The target is the HicB-like antitoxin of toxin-antitoxin system domain-containing protein from Candidatus Magnetobacterium casensis, possibly just one domain of it.

Target sequence: MLLLKILAKQGIIAESRDYKVLMKLDGGEMREVILYPGEDGYWVVECPSLPGCVSQGKTKKEAIKNIKEAISCYIHALEEDNLPVPKEKFEVSVVVI

Starting nanobody, numbered sequentially like the target: QVQLVESGGGLVQPGGSLRLSCVASGFTLRFYLMNWFRQAPGKEREFVAGVNAFSSITYYADSVKGRFTVSRDDAKNTVYLQMNSLKPEDTGVYYCKRAGTIRTPELWGQGTQVTVSS

Predicted starting complex, target first:
């Protein structure tokens, strides 16, 4: 069994069943997301560049759709509040250990 | 200090209703996926319901679908679980959970007891 970990600065780690997906938002901005099976039987997806931005779905496809919407709403909420929007820094790496 | 506090549990007859609340302190609920779990004595903790941030899309365990409704009020930093048509198998301690991320651990409340008994 291959043990796959994502090594990233500041403790971003993913395992062999996790997926890194590069997502293009409607405005052309790119965000990395990490997709993995959750404990509750749903697929969990999170956007590491936006603190706390996590969604879930019954399928991988649904989870990806949900996080895309959540990212857009997250950024919009920050902009409405005149708060800085964290930049995507492409810090998520997938490695075999 | 960061915490979740559940309330609204109690003793209820089968067919009755309860509304649970989960109040968040020390962080803004708005940005987080929030879930409810329950645990009966001697059993593993099981998923009950969840509500996504922003979109407020909801998910339910098959055993509660159609009877329970999860919702959120981000202005009050609170998540709710409306439980209708309660059955004895719904008995347990109900926990509110803030979903964890790679950077932050998951956060659990202390739980509130729900007992459905005739």
């Amino acid at each position: 069994m291959l043990l796959l970990k994502i090594l990233a600065k500041q403790g971003i780690i993913a395992e062999s069943r996790d997926y890194k997906v590069l997502m293009k938002l409607d405005g052309g901005e790119m965000r990395e997301v990490i997709l993995y099976p959750g404990e509750d039987g749903y697929w969990v997806v999170e956007c590491p560049s936006l603190p706390g931005c996590v969604s879930q779905g019954k399928t991988k496809k649904e989870a990806i759709k949900n996080i895309k919407e959540a990212i857009s709403c997250y950024i919009h909420a920050l902009e409405e509040d005149n708060l800085p929007v964290p930049k995507e820094k492409f810090e998520v790496s997938v490695v075999v250990i | 200090q960061v915490q979740l506090v559940e309330s609204g549990g109690g003793l209820v007859q089968p067919g009755g209703s309860l509304r649970l609340s989960c109040v968040a302190s020390g962080f803004t609920l708005r940005f987080y996926l929030m879930n409810w779990f329950r645990q009966a004595p001697g059993k593993e903790r099981e998923f009950v319901a969840g509500v996504n941030a922003f979109s407020s899309i909801t998910y339910y365990a098959d055993s509660v679908k159609g009877r329970f409704t999860v919702s959120r009020d981000d202005a009050k930093n609170t998540v709710y679980l409306q439980m209708n048509s309660l059955k004895p198998e719904d008995t347990g301690v109900y926990y509110c959970k803030r979903a964890g991320t790679i950077r932050t651990p998951e956060l659990w409340g202390q739980g509130t007891q729900v007992t459905v008994s005739s």

All structures and binding effects described here were computed rather than measured.

## Step 1: positions 31 and 33

F31->V and L33->W changed the nanobody's CDR1, where F31 lay against target Y74 and L78, and L33 against target V54 and Q56. The pair was predicted to weaken binding greatly and was dropped. No reliable bound structure emerged. Tryptophan may have been too bulky beside the target's V54 strand, though the two mutations could not be judged separately.

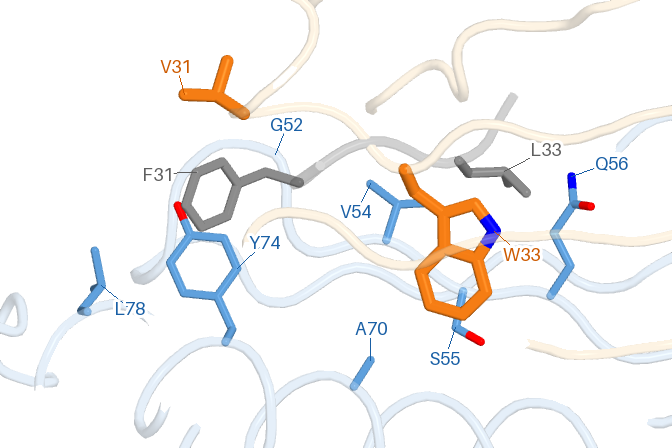
F31->V and L33->W near target V54, Q56, Y74 and L78, with old side chains gray, new ones orange and target residues blue. Here and below, any dashes link polar atoms that lie close in one sampled model; the text follows the consensus of the predictions, so the two can differ.

## Step 2: positions 59 and 101

Y59->F altered a CDR2 residue that touched target Y42, Q56 and G57 and hydrogen-bonded to E62, N66 and the Q56 backbone. T101->L replaced a CDR3 contact with target G52 and V54. The combination was computed to be unfavorable and was discarded. Its placement on the target was uncertain, but phenylalanine lacks tyrosine's hydroxyl and leucine lacks threonine's, so lost polar interactions were a plausible cause.

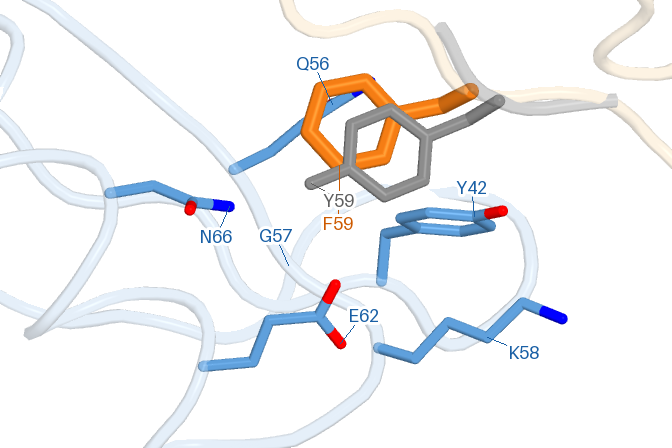
Y59->F among target Y42, Q56, E62 and N66.

## Step 3: positions 30 and 52

R30->S in CDR1 came with N52->L in CDR2. R30 formed a salt bridge with target D81, while N52 rested on target S55 and hydrogen-bonded to the Q56 backbone. Binding was predicted to weaken, and neither mutation was kept. The model gave no dependable complex. Losing the charge or bringing a larger, nonpolar side chain to the target strand could each have been responsible.

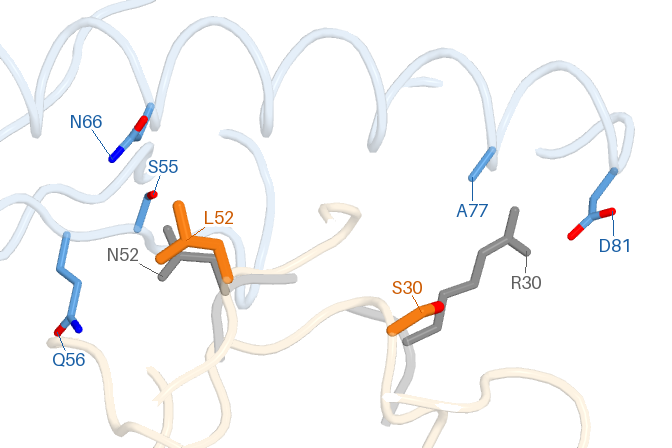
R30->S and N52->L near target S55, Q56 and D81.

## Step 4: position 33

L33->D put an acid in place of the leucine covering target V54 and Q56. This was computed to be strongly unfavorable, so leucine stayed. Although no clear binding mode was found, the likely cost was burying a charge against the target's nonpolar valine.

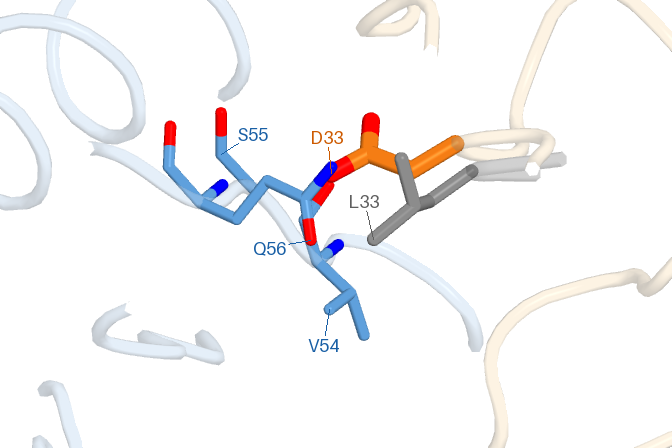
L33->D beside target V54, S55 and Q56.

## Step 5: positions 33 and 52

L33->T and N52->I changed two nanobody residues along the same target strand, the first touching V54 and Q56, the second S55 and Q56. A large weakening of binding was predicted, and the starting sequence remained the best design so far. The complex could not be modelled reliably. Isoleucine's side chain could not replace asparagine's hydrogen bonding, which may have contributed.

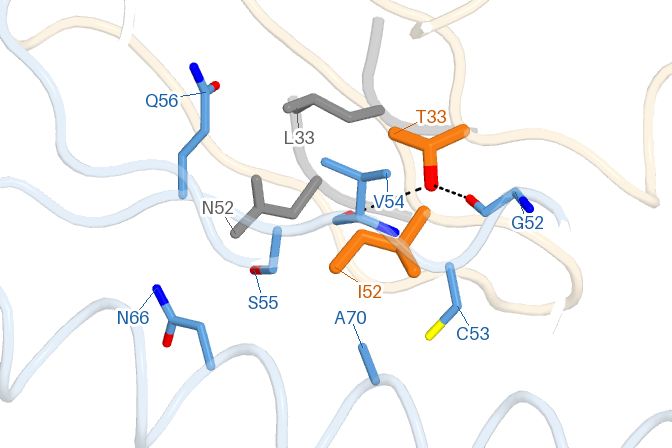
L33->T and N52->I along target V54, S55 and Q56.

## Step 6: positions 55 and 57

S55->N and I57->A changed CDR2 residues that only grazed target E69 and N66, respectively. Together they were predicted to strengthen binding, and both were carried forward. The nanobody's N55 hydrogen-bonded to target N66 and E69, while A57 made no consistent contact. The longer amide probably reached polar groups on the target helix that serine could not, although the alanine may also have helped.

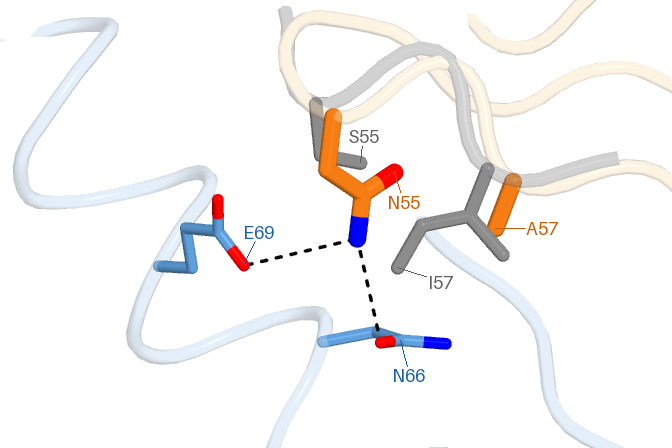
S55->N and I57->A near target N66 and E69.

## Step 7: positions 52 and 54

N52->Y and F54->T were both in CDR2. N52 still held target S55 and the Q56 backbone, and F54 leaned on the helix at target A70, C73 and Y74. The calculation found the pair highly unfavorable, and it was set aside. With no trustworthy structure, the cause stayed open, though a tyrosine ring might have crowded the strand.

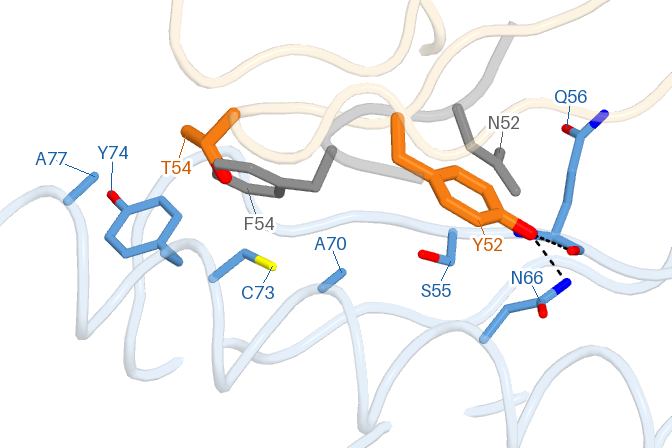
N52->Y and F54->T near target S55, Q56, A70, C73 and Y74.

## Step 8: positions 51 and 54

V51->L enlarged a CDR2 residue that scarcely reached target Q56, and F54->V replaced the ring on target A70, C73 and Y74. These mutations were predicted to weaken binding sharply and were not retained. No convincing complex resulted, and the earlier contacts did not explain the loss. Either substitution might have distorted the nanobody's loop.

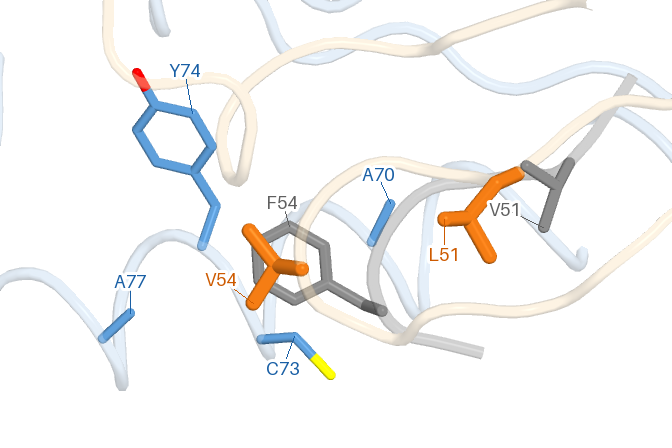
V51->L and F54->V, with target A70, C73, Y74 and A77.

## Step 9: position 33

L33->T was tried alone on the best design so far, where leucine touched target V54, S55 and Q56. Predicted binding was essentially unchanged, and leucine was retained. T33 kept contact with target V54 and Q56 and hydrogen-bonded to the V54 backbone, while the nanobody's K97 lost a salt bridge with target E39. Gains and losses apparently balanced. This cast suspicion on N52->I in step 5, although that step had a different parent sequence.

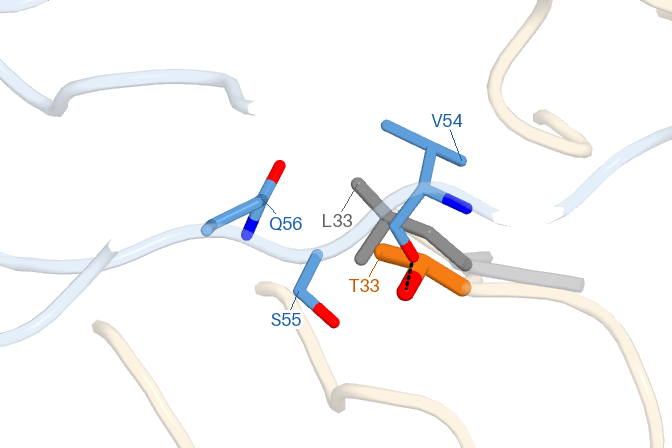
L33->T beside target V54, S55 and Q56.

## Step 10: positions 54 and 59

F54->Y added a hydroxyl to the ring on target A70, C73 and Y74. Y59->R replaced the tyrosine that touched target Y42 and Q56 through K58 and hydrogen-bonded to Q56, E62 and N66. The result was computed to be very unfavorable, and both were dropped. The binding mode was unresolved. Arginine may have matched the tyrosine site poorly, particularly with the target's positive K58 nearby.

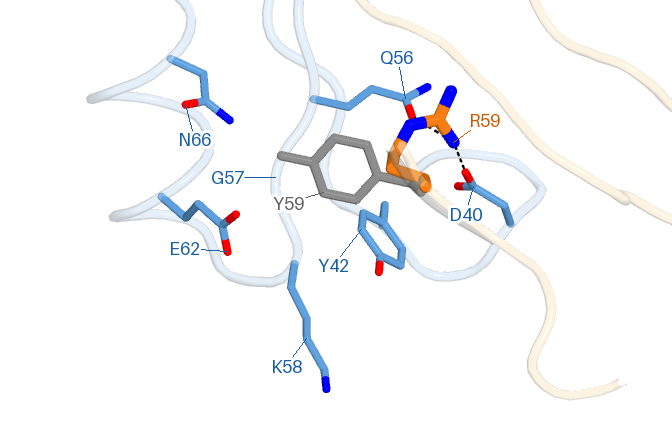
Y59->R among target Y42, Q56, K58, E62 and N66.

## Step 11: positions 101 and 106

T101->N and E106->D changed CDR3. T101 touched target E46, G52 and V54, whereas E106 had no lasting contact. Binding was predicted to strengthen, making this the best design so far. N101 kept those contacts and added hydrogen bonds to the backbone of target C47, L50 and G52. The nanobody's R103 gained one to the target P48 backbone, while K97 lost its salt bridge with target E39. D106 stayed clear of the target. An amide fitting the loop's exposed backbone was the likeliest explanation, though the mutations were not separated.

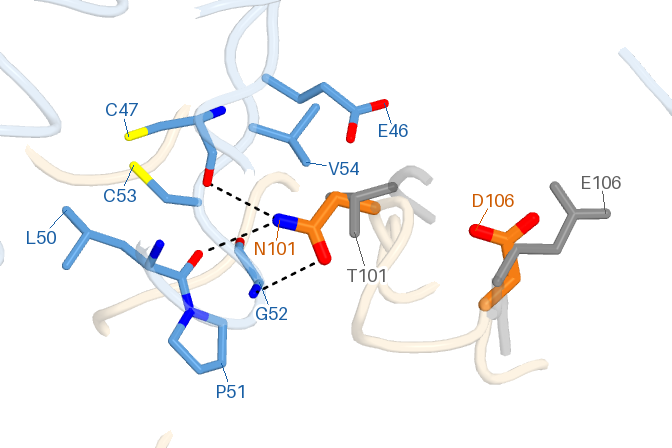
T101->N and E106->D, with target E46, C47, L50, G52 and V54.

## Step 12: positions 33 and 59

L33->I reshaped the side chain on target V54, S55 and Q56, while Y59->R again replaced the tyrosine hydrogen-bonded to target Q56, E62 and N66. The pair was predicted to weaken binding substantially and was rejected. No firm structure was obtained. Since position 33 had tolerated the similarly branched threonine, and step 10 also contained R59, arginine was the more likely cause.

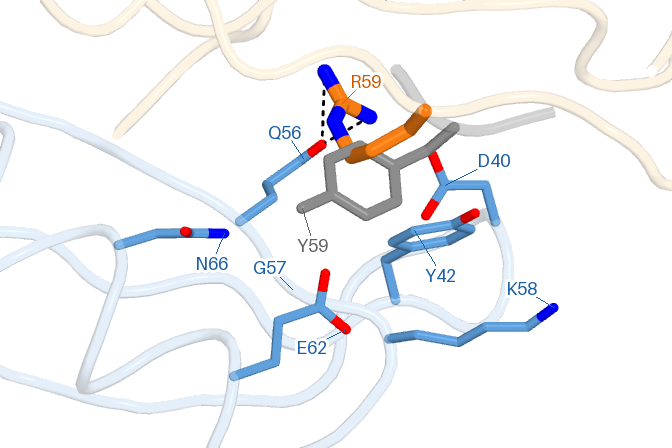
Y59->R near target D40, Y42, Q56, E62 and N66.

## Step 13: position 31

F31->I replaced the CDR1 ring lying on target Y74 and A77. This single mutation was computed to be favorable and was kept. I31 touched only target Y74. Elsewhere, the nanobody's Y59 gained packing against target E62, while N101 lost contact with target V54 and I102 with target I12. These contacts did not clearly explain the gain, though a smaller hydrophobic residue may have let the nanobody settle differently.

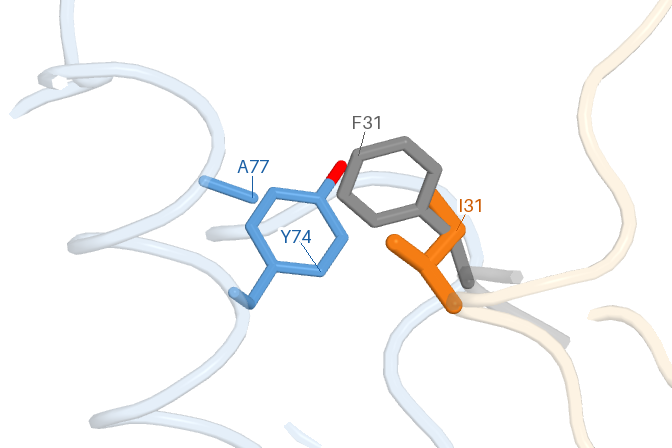
F31->I beside target Y74 and A77.

## Step 14: positions 101 and 102

N101->S shortened the CDR3 residue bonded to the backbone of target C47, L50 and G52. I102->R replaced a side chain resting on target L2 and P48. Weaker binding was predicted, so neither was adopted. S101 hydrogen-bonded to target E46 instead of the loop, and the nanobody's T104 lost its bond to the target G52 backbone. R102 kept the position's backbone bond to target E46, touched Y36 and formed a salt bridge with D18. The new charge pair apparently did not repay the lost loop bonds and nonpolar packing.

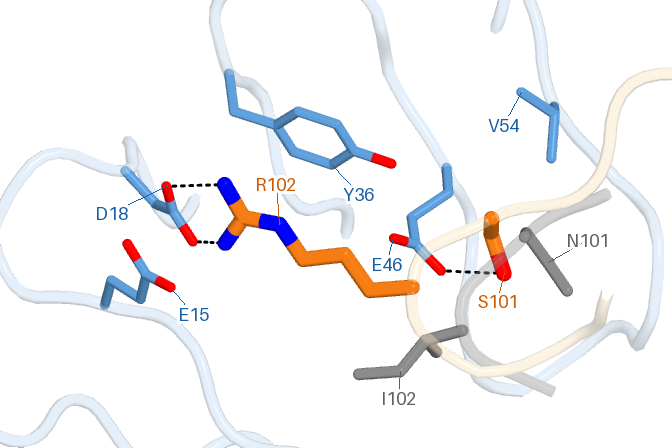
N101->S and I102->R near target D18, Y36 and E46, with the old nanobody overlaid on the new pose.

## Step 15: positions 101 and 104

N101->T and T104->S changed CDR3 residues that both hydrogen-bonded to the target loop's backbone, N101 at C47, L50 and G52, and T104 at G52. The pair was computed to be unfavorable and was discarded. T101 merely touched target G52 and V54, and S104 had no stable contact. The nanobody's N55 and I102 gained contacts, but these seemingly could not make up for releasing the loop.

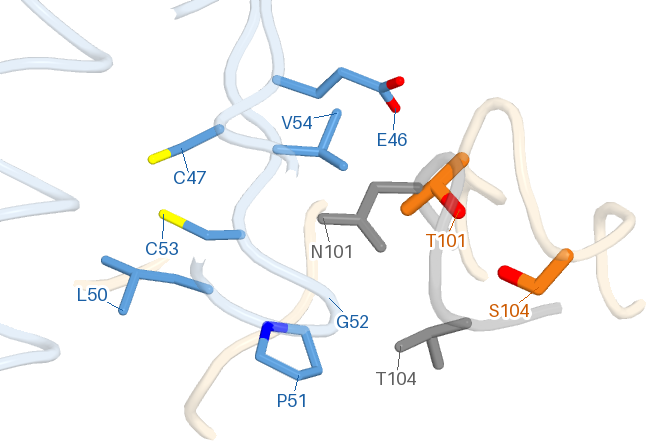
N101->T and T104->S by target C47, L50, G52 and V54.

## Step 16: positions 52 and 104

N52->T and T104->I replaced nanobody residues hydrogen-bonded to the backbone of target Q56 and G52, respectively. The predicted effect was about neutral, and the best design so far stood. T52 only brushed target S55, Q56 and N66, while I104 packed against target P51 and G52. The nanobody's N55 and I102 gained packing, F47 lost some, and Y59 lost its bond to the target Q56 backbone. Added packing may have offset the missing hydrogen bonds.

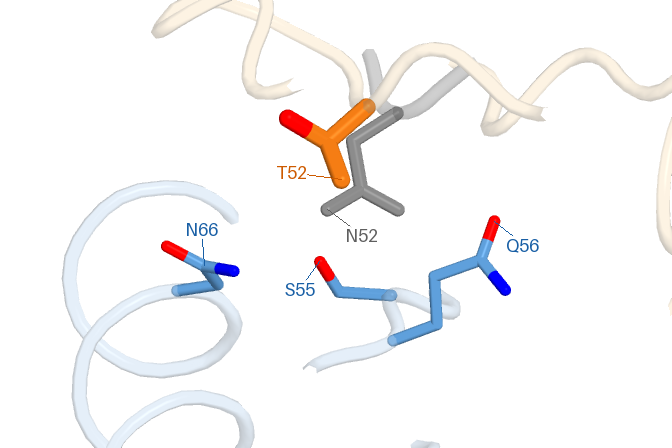
N52->T beside target S55, Q56 and N66.

## Step 17: position 54

F54->G removed the CDR2 side chain that lay on target A70, C73 and Y74. The mutation was predicted to strengthen binding and was kept. G54 made only glancing contact with target E69 and C73. The nanobody's R30, N55 and I102 gained packing on target A77, E69 and K5, respectively, while Y59 lost its bond to the target Q56 backbone. Glycine may have relieved crowding or allowed a backbone shape difficult for other residues. Either would be consistent with the poor predictions for threonine, valine and tyrosine here, though each came with another mutation.

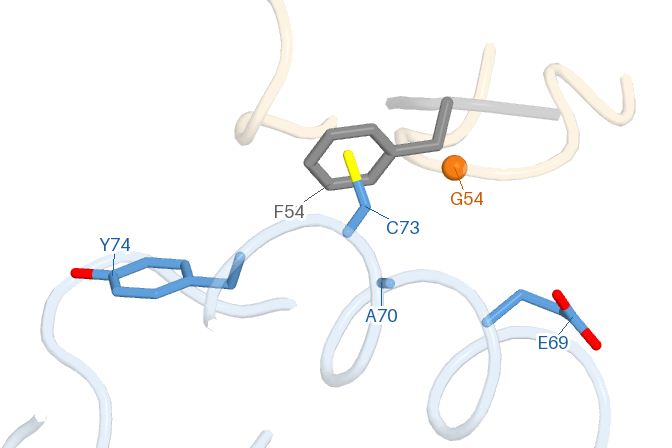
F54->G near target E69, A70, C73 and Y74.

## The resulting design

The best design overall carried F31->I, F54->G, S55->N, I57->A, T101->N and E106->D. It was predicted to bind far more strongly than the starting nanobody, with a confidently modelled interface.

Final sequence: QVQLVESGGGLVQPGGSLRLSCVASGFTLRIYLMNWFRQAPGKEREFVAGVNAGNSATYYADSVKGRFTVSRDDAKNTVYLQMNSLKPEDTGVYYCKRAGNIRTPDLWGQGTQVTVSS

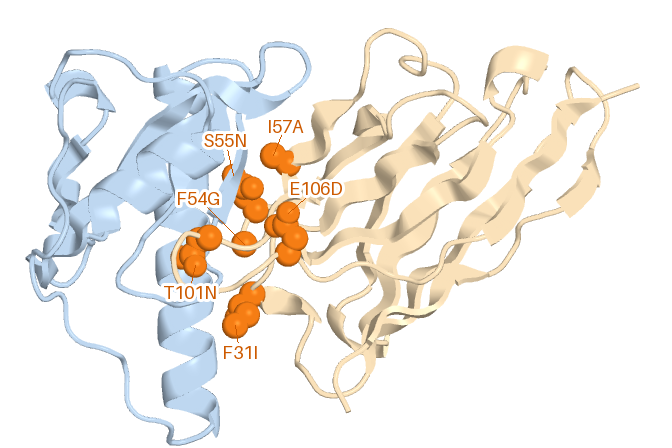
The whole final complex, with the target pale blue, the nanobody pale orange and side chains that differ from the start as orange spheres.

The predictions favored a nanobody that gripped the target's C47 to G52 loop through its backbone, with asparagine at 101 supported by R103 and T104. Beside them, hydrophobic I102 covered target L2, I6 and P48, and R103 paired with target E91. Along the target's V54 to G57 strand, they favored an uncharged, modestly sized residue at nanobody position 33, a small polar one at 52, and tyrosine at 59, which also reached target Y42, E62 and N66. Against the helix, the preferred nanobody residues were isoleucine at 31, glycine at 54 and asparagine at 55, with R30 pairing with target E80.

The predictions argued most directly against aspartate at nanobody position 33. On the weaker evidence of paired mutations, they also disfavored tryptophan at 33, large or nonpolar residues at 52, replacing Y59 or N101, and arginine at 102. More side-chain contact was not always favored, since trimming the aromatic residues at 31 and 54 each improved predicted binding.